User: I'd like to learn what makes a minibinder better against a 2-dehydropantoate 2-reductase N-terminal domain-containing protein from Micrococcaceae. Here are the two chains.
Target: MRILIAGAGATGGYFGARLIQAGRNVTFLVRPRLAEQLRDGLRLNGPGGKETVPVATVTTKDLKGTYDLVVVAVKAGALPTVIDQIAPALGEETMILPFLNGMAHLTALTNRFRAAQVLGGS
Starting binder: MIVLAAEFPEKKKGKVYEVLLELGKDVKKQDPEIKRVVVKYKKDENGDPRFVLFILTEEDEKELES

A model of the two together, with the target as the first chain:
């Protein structure tokens, strides 16, 4: 399964880096400046402190071939623009997974569904 | 807390659920701070169906229980 992650911010970077550590085939779609910064790996916080995870990157110009899963780690308002940028990576069977944005959005969903048992049914 | 919402055609409903659950379990195996992985079926603000992957730390669960 080939996984493309559009964005390498805090959430997208964490998610992608953990999948890489689990042996998944992950590539980050990033701008050229960030690709240069990521040549030494992606830094994230782990149980023993900071970790550096080797990552594969691609820029929009060099994006080739389709992916099975595309994770969109950008704000929902930017989604139509990002879909245009990732169009070369989309095949007939490609799944697109946008993150739900922001701690306020996540908090509102969690609070709404705590009484409706998002976790409490557990 | 990590939350992802997947769009899907009806014929792929079971596959999307399984893929999300497997990805969440992969993350949990790599991070001992992750206590729970849950996939729920939800409708978004527009009424469109989504599977939602929740990846939760122990601290996330304490906040939700309080």
What does the site look like?

Reply: Everything here, from the poses to the gains and losses in binding, is predicted by computation and not measured. The target offers a greasy strip, Met95 to Pro98, running into Phe99 and Leu100, flanked by helix residues Tyr14, Phe15 and Leu19. Charges sit around it: Arg18, Arg24 and Arg114 are basic, Glu93 acidic. The binder's first strand pairs with the strip through backbone H-bonds from Val3 to Leu100 and Ala5 to Pro98. Its first helix lays Val19, Leu20, Leu23 and Val27 over the hydrophobic surface, while Asp26 and Asp31 form salt bridges with Arg24 and Arg18.

User: Take Ala5→Leu with Val27→Ile. Ala5 pairs with the target's Pro98 and packs against Leu100; Val27, on the helix, packs against Tyr14, Phe15, Arg18 and Leu19. What happens?

Reply: Predicted affinity is lower, so the starting design remains the incumbent. Ile27 keeps all of Val27's contacts, but Leu5 loses the backbone H-bond and only grazes Ile96, Leu97 and Pro98 as the pose shifts. A likely reason is that the bulkier side chain disturbs the strand pairing.

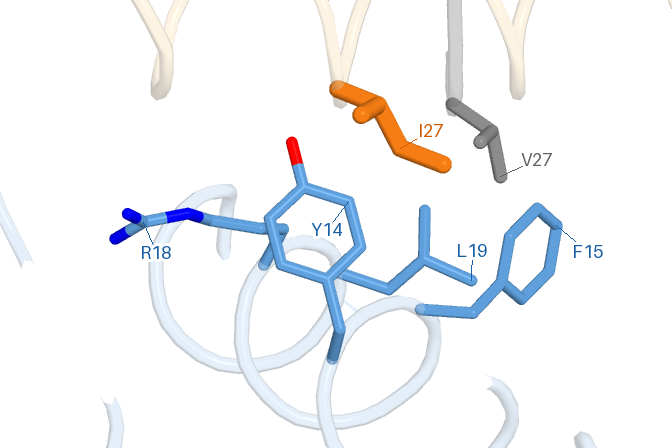
Val27→Ile beside the target's Tyr14, Phe15, Arg18 and Leu19, with the old side chain gray, the new one orange and target residues blue. Throughout, dashed lines are the polar contacts of just the one model drawn; the text goes by what most predictions agree on, which may be fewer bonds.

User: Now Glu7→Tyr and Glu22→Gly. Glu7, in the loop after the first strand, has only slight contact with Ile96. Glu22, on the helix, forms a salt bridge with Arg24.

Reply: This variant is favored by the calculation, and both mutations carry forward. Tyr7 forms a backbone H-bond with Ile96, packs on Pro98, Thr110 and Phe113, and H-bonds to Thr110. Gly22 gives up the salt bridge, though Asp26 still holds Arg24. An aromatic ring probably suits this mostly nonpolar patch better than a carboxylate, but the two mutations aren't separated.

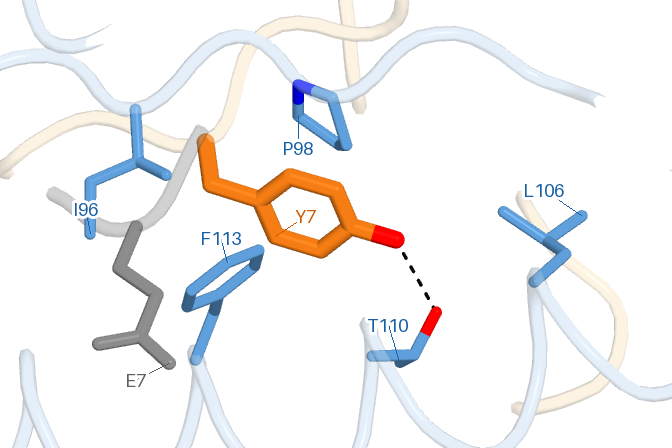
Glu7→Tyr with the target's Ile96, Pro98, Leu106, Thr110 and Phe113.

User: Onto that, Val3→Gln and Lys12→Arg. Val3 pairs with Leu100 through its backbone and packs on it; Lys12 forms a salt bridge with Glu93.

Reply: Predicted affinity is higher again, and this variant becomes the incumbent. Gln3 keeps both the pairing and the packing. Arg12 keeps the salt bridge and adds a side-chain H-bond to the backbone of Glu93. Arginine can make more H-bonds than lysine, which may help, though Gln3 could equally be responsible. Elsewhere, the binder's Arg50 and Val52 now pack on Leu100.

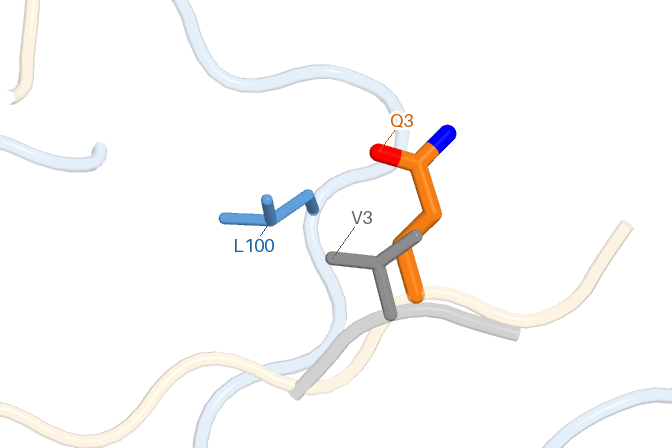
Val3→Gln next to the target's Leu100.

User: What about Asp26→Ser plus Glu33→Thr? Asp26 packs on Ala22 and has its salt bridge with Arg24, while Glu33, in a loop, has no steady contact.

Reply: The calculation sees essentially no difference, so the incumbent stays, Asp26 included. Ser26 replaces the salt bridge with an H-bond to Arg24, and Thr33 just grazes Pro47. A polar partner for Arg24 may be nearly enough here, even without the charge.

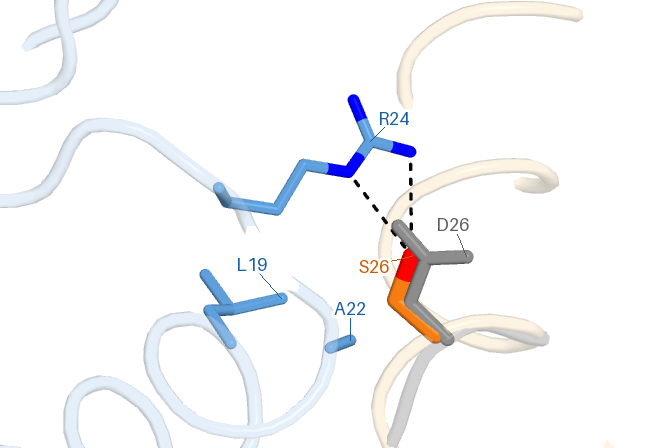
Asp26→Ser near the target's Leu19, Ala22 and Arg24.

User: And the same Asp26→Ser, this time with Gln30→Met? Gln30 sits near the helix's end, against Arg18, Gln21 and Ala22.

Reply: Predicted affinity is again about level, and the incumbent is kept. Ser26 makes the same H-bond to Arg24. Met30 still packs on Gln21 and Ala22 but leaves Arg18. Methionine is about as long as glutamine, so it can plausibly cover much of the same surface.

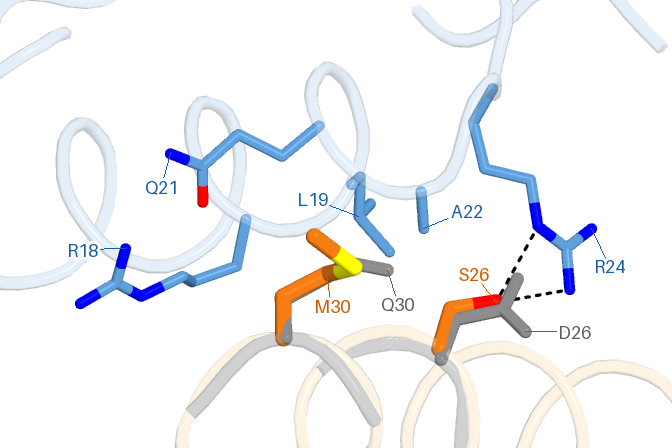
Gln30→Met and Asp26→Ser with the target's Arg18, Leu19, Gln21, Ala22 and Arg24.

User: Next, Tyr7→Glu with Lys11→His. In the incumbent, Tyr7 packs on Thr110; Lys11, in the same loop, has no lasting contact.

Reply: It's disfavored by the calculation, and Tyr7 and Lys11 stay. Glu7 makes only glancing contact with Thr110 and Arg114, and His11 finds no partner. Glutamate lacks the ring that packed on Thr110, a probable part of the loss. Leu4, Val19 and Arg50 each lose a contact too.

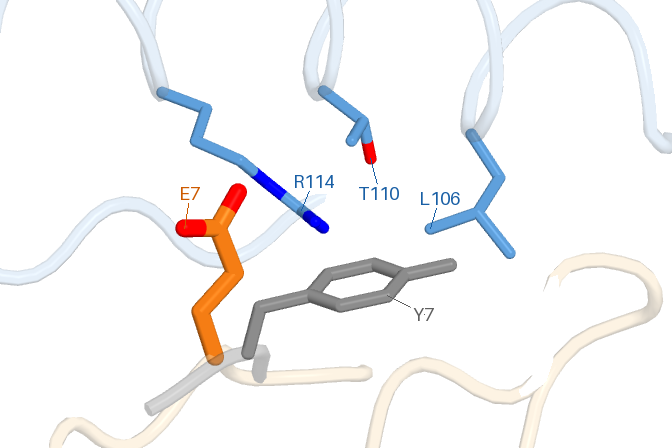
Tyr7→Glu beside the target's Leu106, Thr110 and Arg114.

User: Try Leu23→Arg and Ile55→Phe. Leu23 is on the helix's buried face against Phe15, Leu19 and Leu69; Ile55, on the third strand, packs on Phe15.

Reply: Predicted affinity is much lower, and the incumbent stands. The model can't place this variant reliably, so there are no new contacts to read. Putting a charge among three hydrophobic residues is a likely problem, but the share due to Phe55 is unknown.

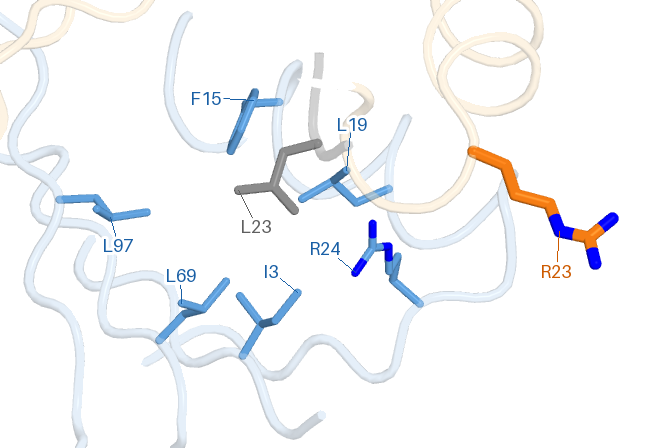
Leu23→Arg, laid onto the earlier design's pose, near the target's Ile3, Phe15, Leu19, Arg24, Leu69 and Leu97.

User: Leu4→Met with Gln30→His? Leu4, on the first strand, packs on Phe15, Leu97, Pro98 and Phe99, and Gln30 covers Arg18, Gln21 and Ala22.

Reply: The calculation disfavors it strongly; nothing is carried forward. Met4 swaps Pro98 for Val71 and keeps its other partners. His30 H-bonds to the backbone of Gln21 and packs there and on Ala22, without Arg18. Some contacts of Val19, Val27 and Arg50 disappear, but the contact changes don't really explain so large a drop.

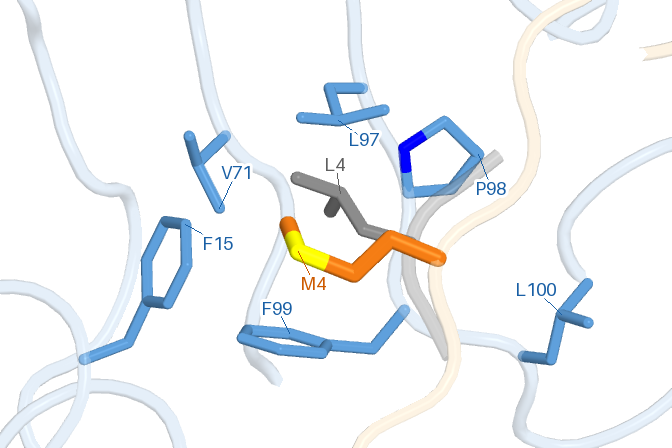
Leu4→Met among the target's Phe15, Val71, Leu97, Pro98, Phe99 and Leu100.

User: Then Gln30→Lys and Val52→Ala, where Val52 is the third-strand residue packing on Leu100?

Reply: This one falls far behind the incumbent in predicted affinity. Lys30 keeps Gln21 and Ala22 but not Arg18, and the neighboring Asp31 loses its salt bridge with Arg18. Ala52 no longer reaches Leu100, perhaps simply because it is smaller. Which mutation costs more can't be told.

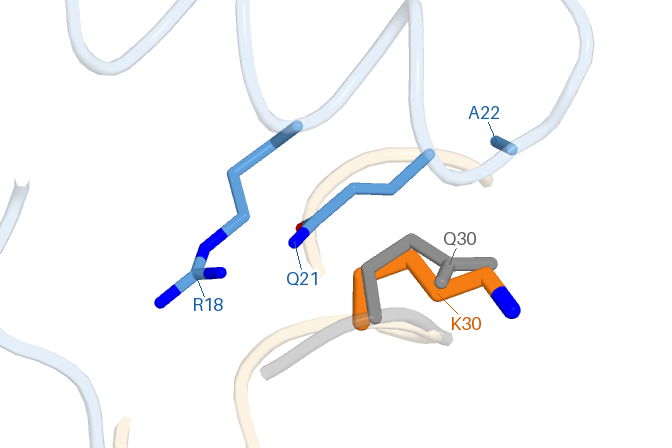
Gln30→Lys beside the target's Arg18, Gln21 and Ala22.

User: Back to Leu4, now →Phe, together with Lys11→Tyr. Leu4 has its four hydrophobic partners; Lys11 has none.

Reply: Predicted affinity is lower, and the incumbent remains. Phe4 holds on to Phe15, Leu97 and Phe99 but leaves Pro98, while Tyr11 only brushes Glu93. The ring may be too bulky to replace leucine neatly. Val19 and Leu23 also come away from Leu69.

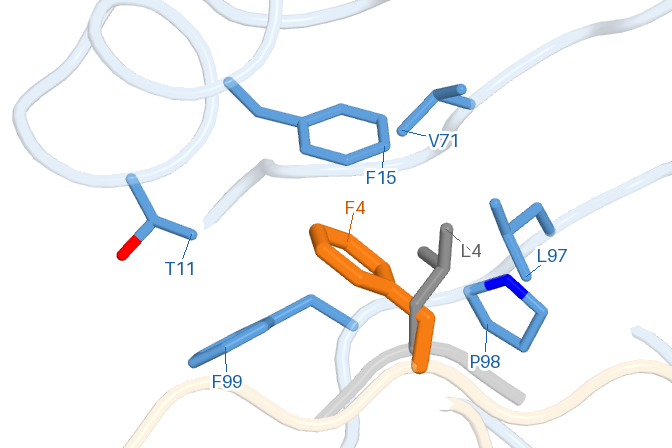
Leu4→Phe with the target's Thr11, Phe15, Val71, Leu97, Pro98 and Phe99.

User: And Leu4→Asn with Glu45→Asn? Glu45, in a loop, lightly touches Met103 and Thr107.

Reply: The pair is heavily disfavored by the calculation, so Leu4 and Glu45 are retained. Neither asparagine has a steady contact. The pose moves, and Gln3 loses its pairing and packing with Leu100. A polar side chain is a poor match for Leu4's hydrophobic surroundings, which probably contributes.

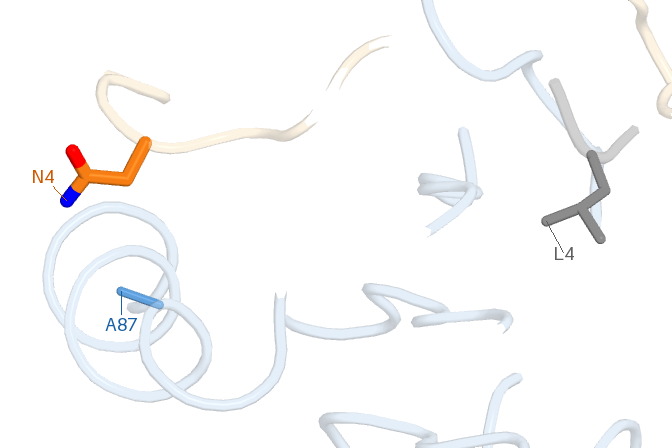
Leu4→Asn, with the old binder laid onto the new pose, near the target's Ala87.

User: How about Gln3→Lys and Ile34→Asn? Gln3 pairs with and packs on Leu100; Ile34, in the loop after the helix, lies lightly against Tyr14.

Reply: Predicted affinity drops a long way, and the incumbent is unchanged. Asn34 gains an H-bond to Tyr14 and packs on it, but Lys3 has only faint contact with Asn101. With the pose shifted, the backbone H-bonds at positions 3 and 5 are both gone. That lost pairing probably outweighs the gain at Tyr14.

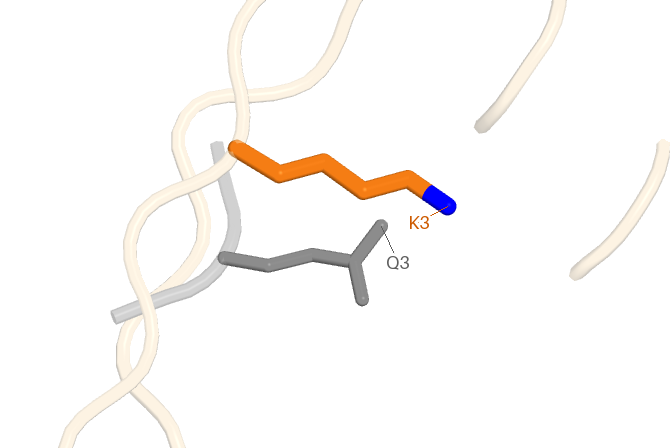
Gln3→Lys, with the old binder laid onto the new pose and no target residue close enough to be drawn.

User: What of Leu4→Tyr with Arg12→Lys? Arg12 has the salt bridge with Glu93 and the H-bond to its backbone.

Reply: It is far worse by the calculation, leaving Leu4 and Arg12 in place. Tyr4 packs on Thr11, Phe15 and Phe99 and H-bonds to the backbone of Thr11, but Leu97 and Pro98 are lost. Lys12 leaves Glu93 and skims Ala116 and Leu119. Gln3 also loses its pairing with Leu100 as the pose shifts. Tyrosine's extra bulk may be part of the trouble, yet Lys12 can't be ruled out.

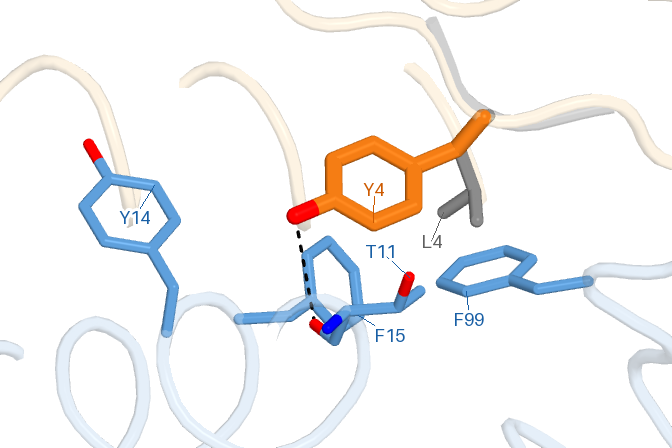
Leu4→Tyr, with the old binder laid onto the new pose, near the target's Thr11, Tyr14, Phe15 and Phe99.

User: Consider Tyr7→Phe, which removes only a hydroxyl, with Asp26→Glu. Tyr7 packs on Thr110, and Asp26 holds Arg24 and touches Ala22.

Reply: Predicted affinity is lower, and neither mutation is kept. That is surprising, because Phe7 has a backbone H-bond with Ile96 and packs on Pro98, Leu106, Leu109, Thr110 and Phe113. Glu26 keeps the salt bridge and Ala22. Arg50 does lose Leu100, but the contacts as a whole don't account for the result.

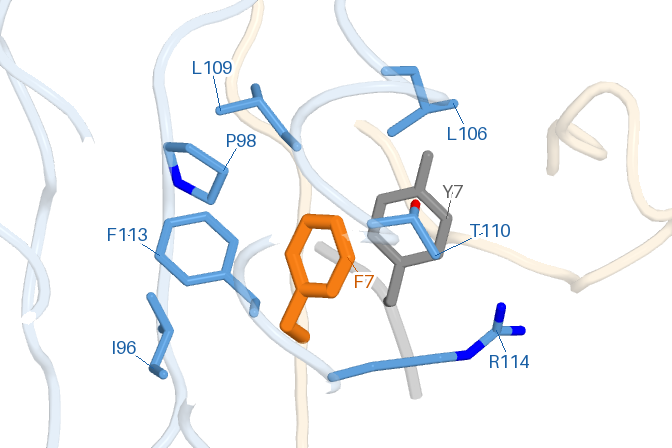
Tyr7→Phe with the target's Ile96, Pro98, Leu106, Leu109, Thr110, Phe113 and Arg114.

User: Tyr7→Met, then, with Leu20→Phe? Leu20 is the helix residue that packs on Leu97.

Reply: The calculation disfavors this pair by a wide margin, and the incumbent holds. No trustworthy pose emerges, so the new contacts are unknown, and there's no basis for choosing between the loss of the ring at 7 and the larger side chain at 20.

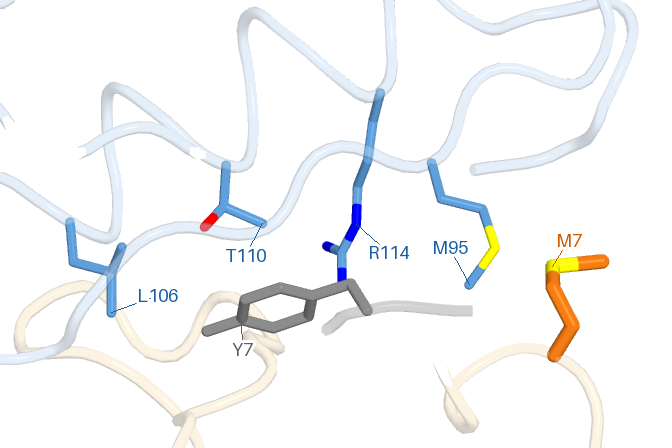
Tyr7→Met, laid onto the earlier design's pose, near the target's Met95, Leu106, Thr110 and Arg114.

User: Ala6→Lys and Val16→His? Ala6, on the first strand, lightly touches Ile96 and Leu97; Val16, at the helix's start, packs on Met95.

Reply: Predicted affinity is far lower, so both old residues stay. His16 still packs on Met95, and Lys6 brushes Leu97 and Pro98. But the pose shifts, costing Ala5 its backbone H-bond with Pro98 and Arg12 its H-bond to Glu93's backbone. Losing those anchors is the likeliest visible cause.

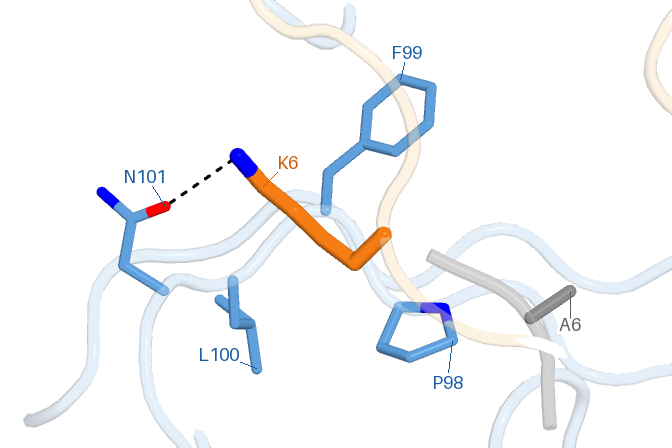
Ala6→Lys, with the old binder laid onto the new pose, near the target's Pro98, Phe99, Leu100 and Asn101.

User: Ile34→Glu with Ile55→Trp? Ile34 rests lightly by Tyr14, and Ile55 packs on Phe15.

Reply: This variant is strongly disfavored, and the incumbent is untouched. Its pose is too uncertain to give contacts. Tryptophan is much larger than isoleucine and may not fit beside Phe15, but Glu34 could also be at fault.

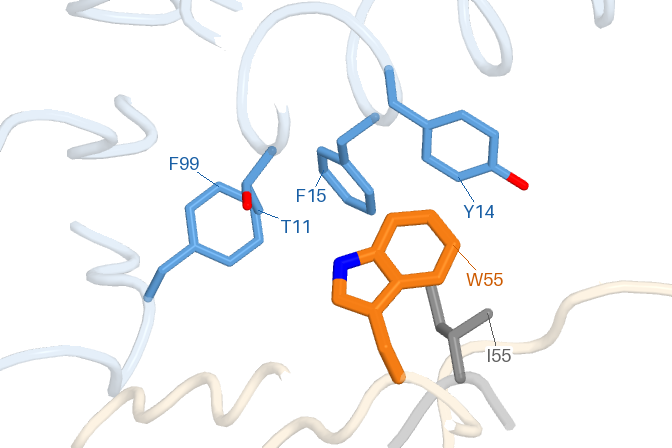
Ile55→Trp, laid onto the earlier design's pose, with the target's Thr11, Tyr14, Phe15 and Phe99.

User: And Val16→Arg with Gln30→Asp? Val16 packs on Met95; Gln30 covers Arg18, Gln21 and Ala22.

Reply: Predicted affinity is again much lower, with no dependable pose to inspect. The incumbent keeps Val16 and Gln30. A charged arginine is a poor swap for valine against Met95, which may explain part of it; the effect of Asp30 alone is unknown.

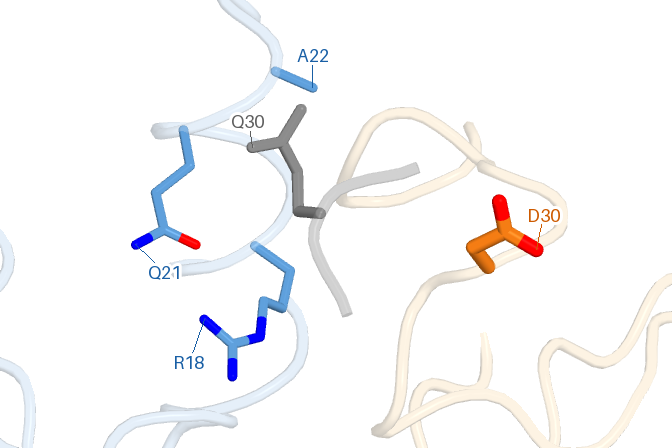
Gln30→Asp, laid onto the earlier design's pose, beside the target's Arg18, Gln21 and Ala22.

User: Which design comes out best overall?

Reply: The one carrying Glu7→Tyr, Glu22→Gly, Val3→Gln and Lys12→Arg. Its predicted affinity is far higher than the starting design's, and its modelled interface is confident.
Best design: MIQLAAYFPEKRKGKVYEVLLGLGKDVKKQDPEIKRVVVKYKKDENGDPRFVLFILTEEDEKELES

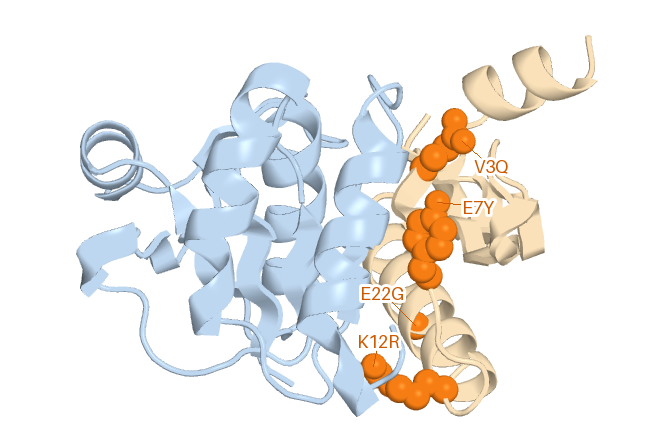
The whole final complex, target pale blue and binder pale orange, with the side chains that differ from the start as orange spheres.

User: So what does this target want from a binder?

Reply: The predictions favor a first strand that stays paired with the target, with backbone H-bonds from position 3 to Leu100 and position 5 to Pro98. Gln3 and a small Ala5 are compatible with that; the variants with Lys3 or Leu5 lose pairing.

Position 4 wants leucine, facing Phe15, Leu97, Pro98 and Phe99. Met, Phe, Asn and Tyr all appear in worse variants, each alongside a second mutation. On the helix, keep hydrophobic side chains at 16, 19, 20, 23 and 27, over Met95, Leu97, Phe15 and Leu19. Polar or charged replacements at 16 and 23 come only in much worse variants. On the third strand, Val52 and Ile55 look worth keeping for Leu100 and Phe15.

At position 7, tyrosine is the best residue tried; Glu, Phe and Met all come in weaker variants, and Phe shows that more contacts don't guarantee a better prediction.

Around the rim, match charges. Arg12 suits Glu93, and Asp31 suits Arg18. Position 26 needs a polar partner for Arg24: Asp serves, and Ser is about as good. Gln30 tolerates Met, while His, Lys and Asp appear only in much worse pairs.

Avoid charge in the hydrophobic core, extra bulk at positions 4 and 5, and anything that breaks the strand pairing. Because every variant changes two residues, these are leanings to test, not settled rules.